The target is a bacterial phosphoesterase.

Target sequence: MNSRATIIGLISDTHGLVRPEVFAALQGVSQIFHAGDVGPADVLTELAAIAPIRAVYGNTDAPGRADLVECIEDVIDGVRIVVTHGHELGSPTPPKLVGAFPKADVIVYGHTHQQLVTKAARRIVVNPGAAGPRRFKLQPCVAKLYIWQGQADVELIPLGVAVEE

Starting minibinder: QKFNFLEIFLRLARVFRENLSGPASFVRIMKRLIKYYGASGDSADVDEMMAFAEELAEVVESAGSSSSKKAKAVRKLERKIEKLLKKQQ

Here is the predicted structure of the unmutated complex.
């Protein structure tokens, strides 16, 4: 697409597992945002081999961890980005997230394990899906966020066939 | 063309060494990656990396709590990976 775009890796709900496919799926990103339910700190260490990573708490992450924050708020090439797990909203939905973060251009969340991209006007709400152990029959997933000249787009990247039974 | 798993191994070795993470976690992720990507990679590189992972696992097992011995083993692996990467160029 745009060869000068900033590409950010989006990952969530790893719950202690970094699937091998993640290394190829997020190859080339400039940084990674993790939307929570990380598991042990080794997850972030493994992902740091791909790119610098920032992560938020999810509801299963212990409080007081220095490697997690409550929320990420950033501006990249004119795009306002928020990363939140969303569990404080109960069952997070795009309308609730937009209500909580009305100035954000891109809202990244997790918690539900369901990959989802909604686009309205200049706003994107994205759940990259869960990248860790397969829950129910949801395919594990990550995403890439492309940012250029104040615009953003998201690509969901399904990870291979889950083998857990 | 996917990605160069030797490059990922080198970056993992550096991350574990720089963050003082335990080499056992590094060995585990190395073996997982070799298992997953081995069928699609250069078989000579895969065999050599598996041998490195097994050598490092033995050092980790025998070193007990000695962080110095573990760090030395990771640095040795790092140098071997760098050598393999140069051969690919």
């Amino acid at each position: 697409m745009n060869s000068r775009a900033t590409i950010i890796g989006l990952i969530s709900d790893t719950h202690g597992l970094v699937r091998p496919e993640v290394f190829a799926a997020l190859q080339g990103v400039s940084q990674i945002f993790h939307a929570g339910d990380v598991g042990p700190a080794d997850v972030l260490t493994e992902l740091a081999a791909i790119a610098p990573i920032r992560a938020v708490y999810g509801n299963t992450d212990a409080p007081g961890r220095a490697d997690l924050v409550e929320c990420i708020e950033d501006v990249i090439d004119g795009v306002r980005i928020v990363v939140t797990h969303g569990h404080e909203l109960g069952s997070p939905t795009p309308p609730k997230l937009v209500g909580a973060f009305p100035k954000a251009d891109v809202i990244v969340y997790g918690h539900t394990h369901q990959q989802l991209v909604t686009k309205a006007a200049r706003r994107i709400v994205v759940n990259p899906g869960a990248a860790g152990p397969r829950r129910f029959k949801l395919q594990p997933c990550v995403a890439k966020l492309y940012i250029w000249q104040g615009q953003a787009d998201v690509e969901l990247i399904p990870l291979g066939v889950a083998v857990e039974e | 063309q996917k990605f160069n798993f030797l490059e990922i191994f080198l970056r993992l070795a550096r991350v574990f060494r720089e963050n003082l993470s335990g080499p056992a976690s590094f060995v585990r992720i190395m073996k997982r990656l070799i298992k997953y990507y081995g069928a699609s990679g250069d078989s000579a590189d895969v065999d050599e990396m598996m041998a490195f992972a097994e050598e490092l696992a033995e050092v980790v097992e025998s070193a007990g709590s000695s962080s110095s011995k573990k760090a030395k083993a990771v640095r040795k692996l790092e140098r071997k990976i760098e050598k393999l990467l140069k051969k690919q160029q």

All structures and effects on binding described here are computed from a model's assessment of the interface, and none is measured.

Round 1 tests R11Y/S25N. The short version: likely much worse binding. In the starting design, binder Arg11 hydrogen-bonds to the backbone of target Ala49 and Ile50, while binder Ser25 hydrogen-bonds to target Asp42. The variant cannot be placed reliably on the target. Tyrosine may be a poor substitute for arginine's flexible reach and multiple donors, though either mutation could be responsible. The start remains the working design.

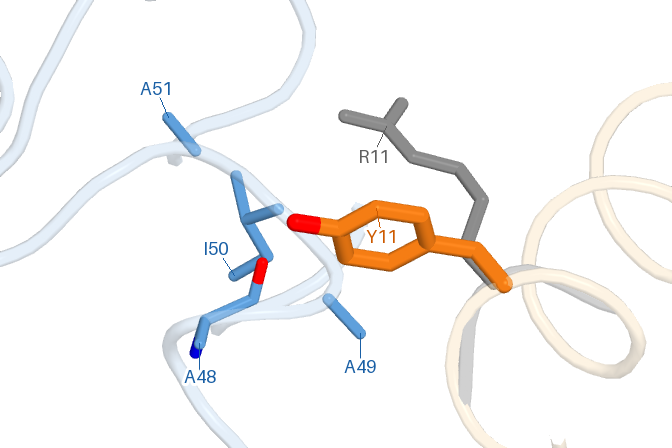
R11Y overlaid on the earlier pose near target Ala49 and Ile50, with the old side chain gray, the new one orange and target residues blue. Only one of the repeated predictions is pictured each time, with dashes for its possible hydrogen bonds; the discussion ignores those that don't recur across predictions.

In round 2, the F3L/R11P variant looks like a far weaker binder in the prediction, and it is dropped. Binder Phe3 reaches from a loop to target Phe23, Ala24 and Gln27, and leucine offers a smaller surface. Proline at 11 removes arginine's donors and may distort the first helix. No dependable pose emerges.

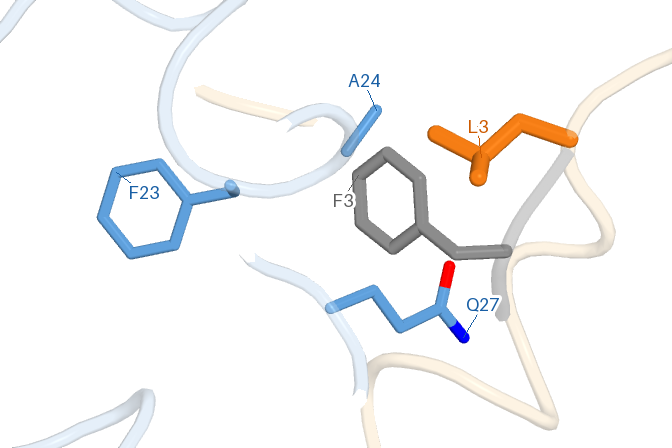
F3L beside target Phe23, Ala24 and Gln27.

Round 3 tries F3L/L33F, which our model estimates diminishes binding. Binder Leu33, on the second helix, rests against target Pro20 and Phe23. The binding mode becomes uncertain, perhaps because one side chain touching target Phe23 shrinks while another grows bulkier. The pair is set aside.

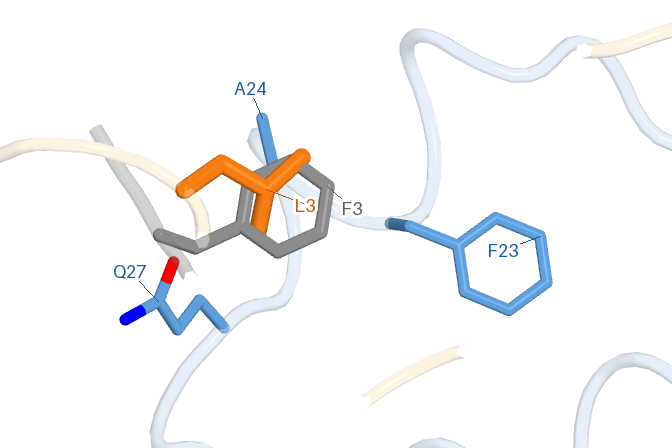
F3L with target Phe23, Ala24 and Gln27.

If round 4's K2R/I8L/F16V is introduced, binding is expected to weaken. Binder Lys2 only grazes target Gln27, but Ile8 and Phe16, on the first helix, lie against target Phe23 and Thr45 respectively. Valine has less reach than phenylalanine, which might matter, but without a trustworthy pose we cannot tell. The working design stands.

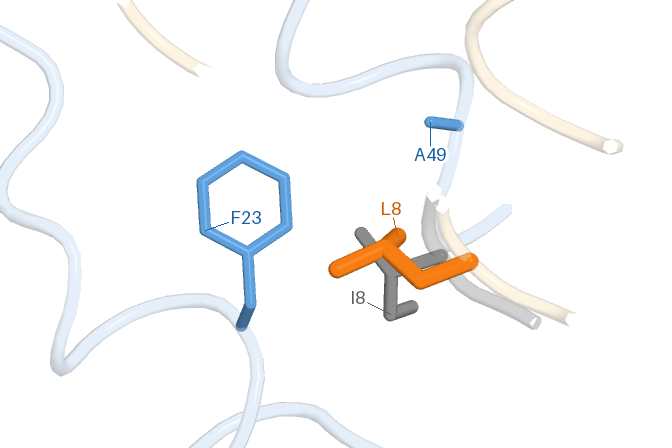
I8L near target Phe23 and Ala49.

The short version for round 5, R11A/R32K: likely worse binding, so neither is kept. Alanine cannot make binder Arg11's hydrogen bonds to the target backbone. Binder Arg32 leans on target Pro20 and forms a salt bridge with Glu46; lysine retains the charge but loses the flat guanidinium group. The model finds no convincing placement.

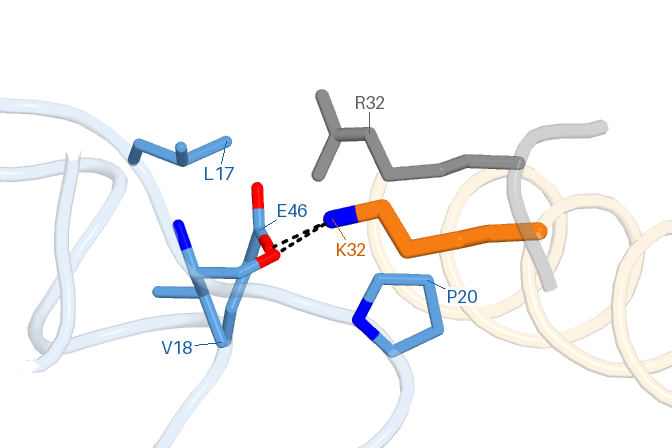
R32K among target Leu17, Val18, Pro20 and Glu46.

In round 6, the I29Q/S67D variant looks like a far better binder in the prediction. Binder Ile29, on the second helix, merely presses against target Glu46. Gln29 keeps that contact, touches target Phe23, and hydrogen-bonds to both Glu46 and the backbone of Val18. Nearby, binder Ser25 switches its hydrogen bond from target Asp42 to Glu46, and binder Tyr37 gains one to the backbone of target Ala24.

Position 67 has no steady target contact before or after, so glutamine is the likelier cause, although it is not tested alone. Its amide can satisfy polar groups that a hydrocarbon only covers. Both mutations enter the working design.

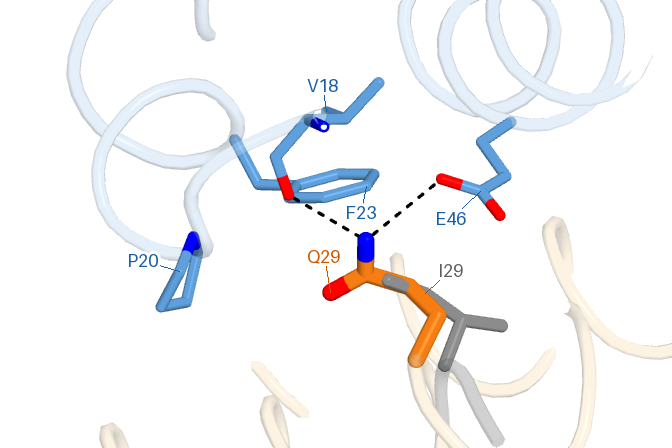
I29Q among target Val18, Pro20, Phe23 and Glu46.

Round 7 brings F3M/R11L, and our model estimates that binding falls sharply. Methionine lacks the ring that binder Phe3 lays against target Phe23, Ala24 and Gln27. Leucine might mimic Arg11's packing on target Ala49, but its side chain cannot hydrogen-bond to that residue's backbone. The pose is unresolved, and the pair is discarded.

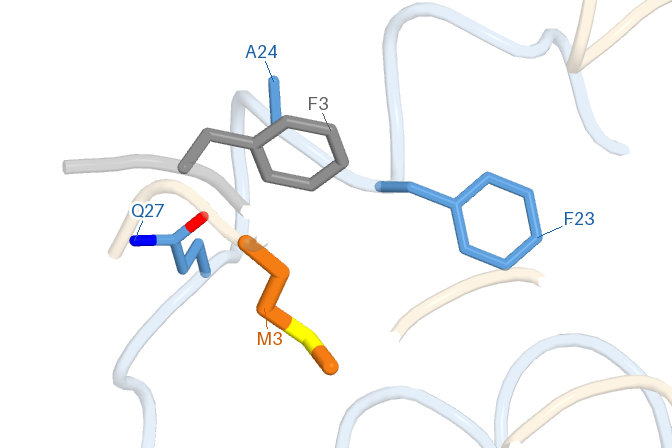
F3M overlaid on the earlier pose beside target Phe23, Ala24 and Gln27.

If round 8's R11V/L12H/Y36H is introduced, binding is predicted to weaken greatly. Besides removing Arg11's donors, this puts a polar ring where binder Leu12 meets target Glu46 and Ala49, and a smaller ring where binder Tyr36 covers target Pro20 and Glu21. With no reliable pose, the effects cannot be separated. None is carried forward.

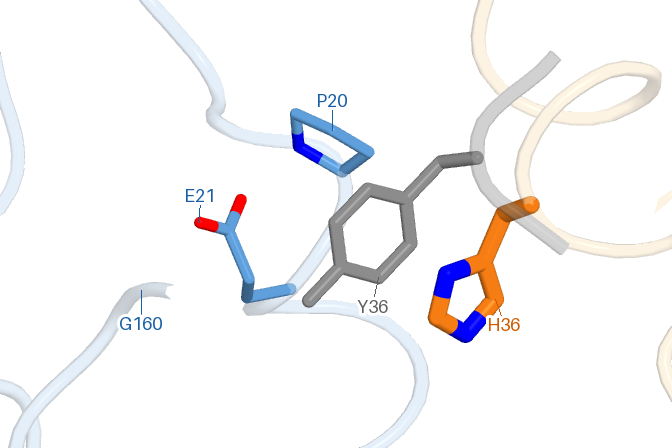
Y36H overlaid on the earlier pose near target Pro20 and Glu21.

The short version for round 9, K2P/I8M/F9L: likely better binding. Where binder Ile8 touches only target Phe23, Met8 also reaches Ala49 and Ile50. Its longer, flexible chain plausibly fills this hydrophobic patch more completely. Binder position 2 still just brushes target Gln27, and position 9 has no steady contact, though either could help by shaping the binder. All three join the working design.

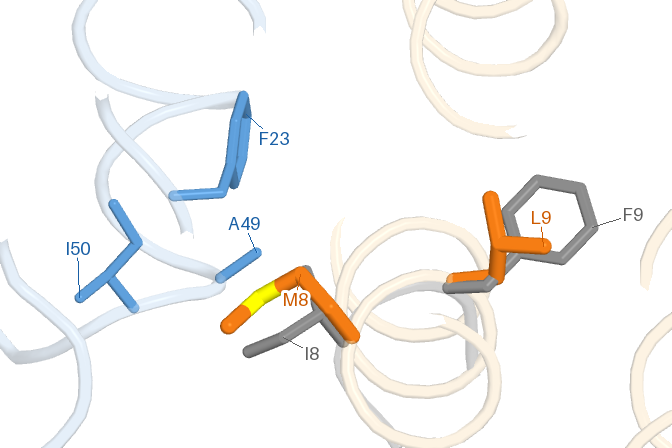
I8M and F9L, with target Phe23, Ala49 and Ile50.

In round 10, the P2K/Q29H variant looks like a much poorer binder in the prediction. Binder His29 still hydrogen-bonds to target Glu46, but it loses glutamine's contact with Phe23 and now touches Val18 without bonding to its backbone. Binder Ser25 regains its bond to target Asp42, and position 2 remains marginal. This suggests that a bond to Glu46 is only part of glutamine's value, though losing Pro2 may also matter. We keep Pro2 and Gln29.

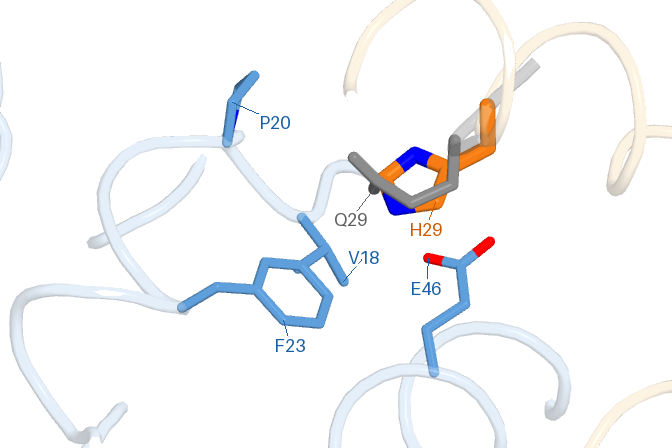
Q29H among target Val18, Pro20, Phe23 and Glu46.

For round 11, F26L/E55K, our model estimates essentially no change in binding. Binder Leu26 settles against target Thr45 and Glu46, where phenylalanine only skims Glu46, and position 55 has no steady contact. Binder Asn4 and Ser25 gain hydrogen bonds to target Gln27 and Asp42 respectively, but binder Leu12 loses target Glu46 and Val15 loses Ala48. Gains and losses may cancel, and the working design is unchanged.

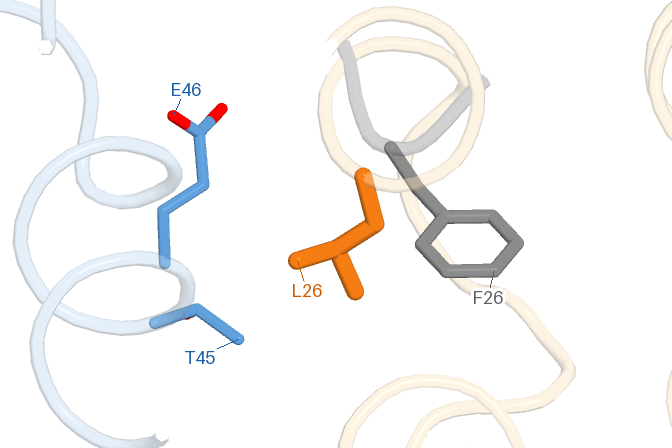
F26L beside target Thr45 and Glu46.

If round 12's P23L/A51K is introduced into the binder, binding is expected to improve. Neither position touches the target steadily, before or after. Yet binder Leu12 gains contact with target Phe23, and binder Phe16 with target Thr45 and Glu46. The effect appears indirect: replacing a proline in the second helix might adjust how the helices sit, but the contacts do not establish a cause. Both mutations are adopted.

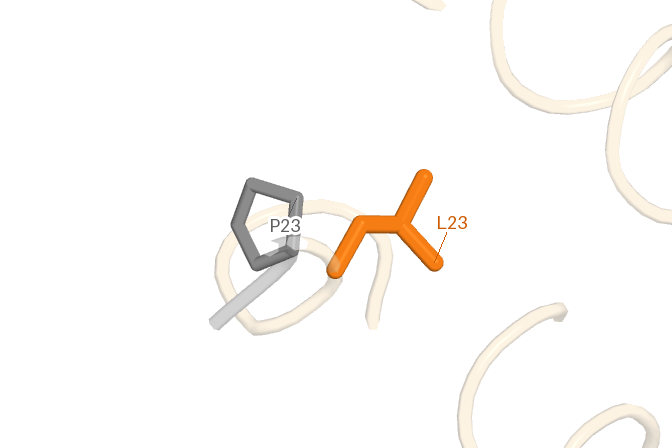
P23L in the binder, with no target residue close enough to draw.

The short version for round 13, P2T/N4Q: likely much worse binding. Binder Pro2 and Asn4 hardly touch target Gln27, and their replacements make no steady contact. The larger losses are next door: binder Gln1 gives up its backbone hydrogen bond to target Gln27, and Phe3 leaves target Phe23 and Ala24. Binder Met8 picks up Ala24, apparently without compensating. The flanking residues probably help position Phe3, and both are retained.

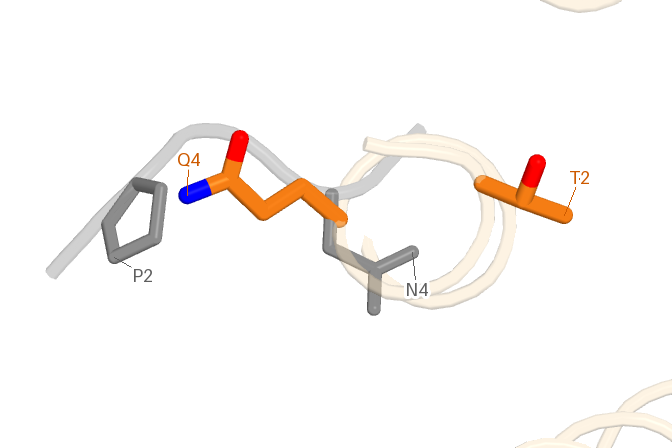
P2T and N4Q, with no target residue close enough to draw.

In round 14, the F3N/Y37M variant looks like a far worse binder in the prediction. Binder Asn3 keeps none of phenylalanine's contacts. Binder Tyr37 rests on target Pro20 and Ala24 and hydrogen-bonds to the Pro20 backbone, whereas Met37 makes no steady contact. Gln1's bond to target Gln27 also disappears. Removing both rings probably leaves this end of the interface unsupported, and the variant is dropped.

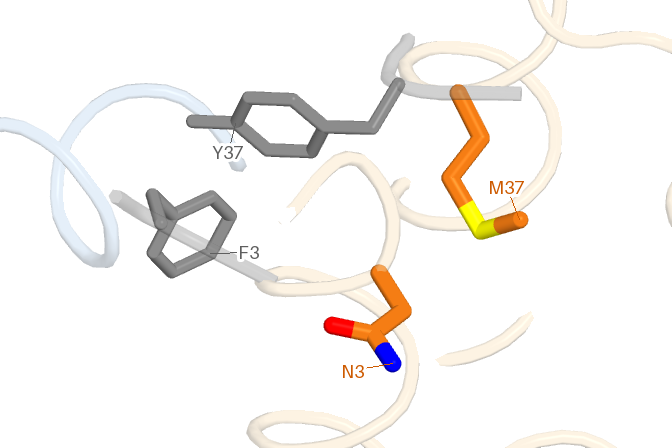
F3N and Y37M, with the old binder overlaid on the new pose and no target residue close enough to draw.

Round 15 tests Y36V/A39G, which our model estimates leaves binding about the same. Binder Val36 still touches target Pro20 but not Glu21, and position 39 has no steady contact. Binder Tyr37 also loses its hydrogen bond to the Pro20 backbone. That bond and the ring at 36 therefore seem dispensable here. With no gain, the working design stays.

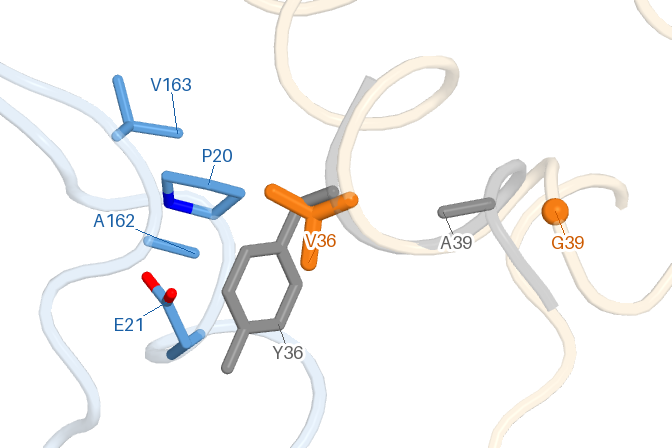
Y36V near target Pro20 and Glu21.

If round 16's N4E/L33M is introduced, binding is predicted to drop steeply. Glutamate adds a charge beside binder Phe3, while methionine replaces the branched Leu33 that fits against target Pro20 and Phe23. Either could unsettle the interface, but the pose is too uncertain to say which. Neither is kept.

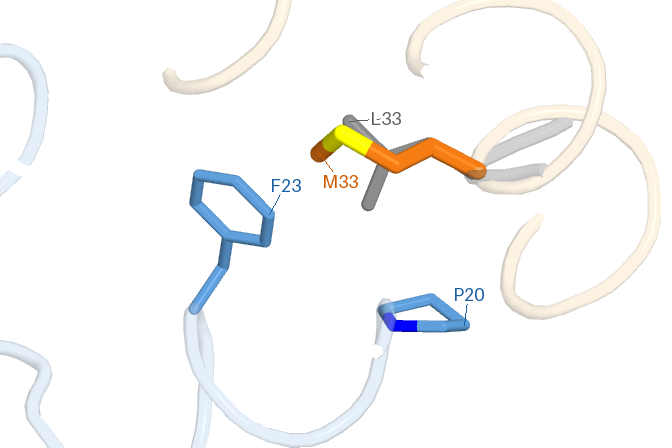
L33M overlaid on the earlier pose beside target Pro20 and Phe23.

The short version for round 17, M8A/Q29E/R32Y: likely much worse binding, with no credible pose. Alanine lacks binder Met8's reach to target Phe23 and Ala49, and tyrosine replaces an Arg32 that by now rests on target Leu17. Glutamate at 29 has glutamine's shape but, when charged, cannot donate hydrogen bonds and would probably repel target Glu46. The three effects are not separable, and the variant is discarded.

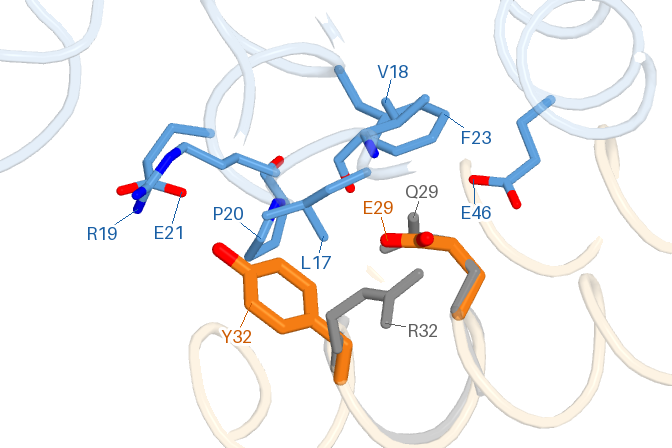
Q29E and R32Y overlaid on the earlier pose near target Leu17, Val18, Pro20, Phe23 and Glu46.

The best design overall comes from round 12 and carries K2P/I8M/F9L/P23L/I29Q/A51K/S67D. It is predicted to bind far better than the start, with a confidently modelled interface.

Final sequence: QPFNFLEMLLRLARVFRENLSGLASFVRQMKRLIKYYGASGDSADVDEMMKFAEELAEVVESAGSSDSKKAKAVRKLERKIEKLLKKQQ

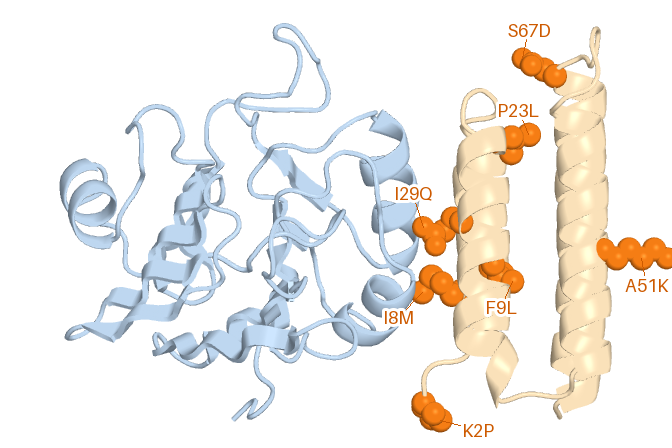
The final complex, with the target pale blue, the binder pale orange and the side chains that differ from the start shown as orange spheres.

For this target, the predictions favor hydrophobic coverage of Pro20, Phe23, Ala24 and Ala49. The binder supplies it with an aromatic ring at 3, a long flexible chain at 8, leucines at 12 and 33, and tyrosine at 37, while its Val15 and Phe16 cover target Thr45. They also favor well-placed hydrogen-bond donors: binder Gln29 links the backbone of target Val18 to Glu46, Ser25 also engages Glu46, and Arg11 reaches the backbone of target Ala49 and Ile50. Binder positions 26 and 36 appear more forgiving.

The predictions argue against replacing binder Phe3, Arg11 or Leu33, putting histidine or an acid at 29, and disturbing Pro2 and Asn4 in the opening loop. Every variant doing so is predicted to bind worse, although each carries other mutations too, so these cautions are inferences about the individual positions.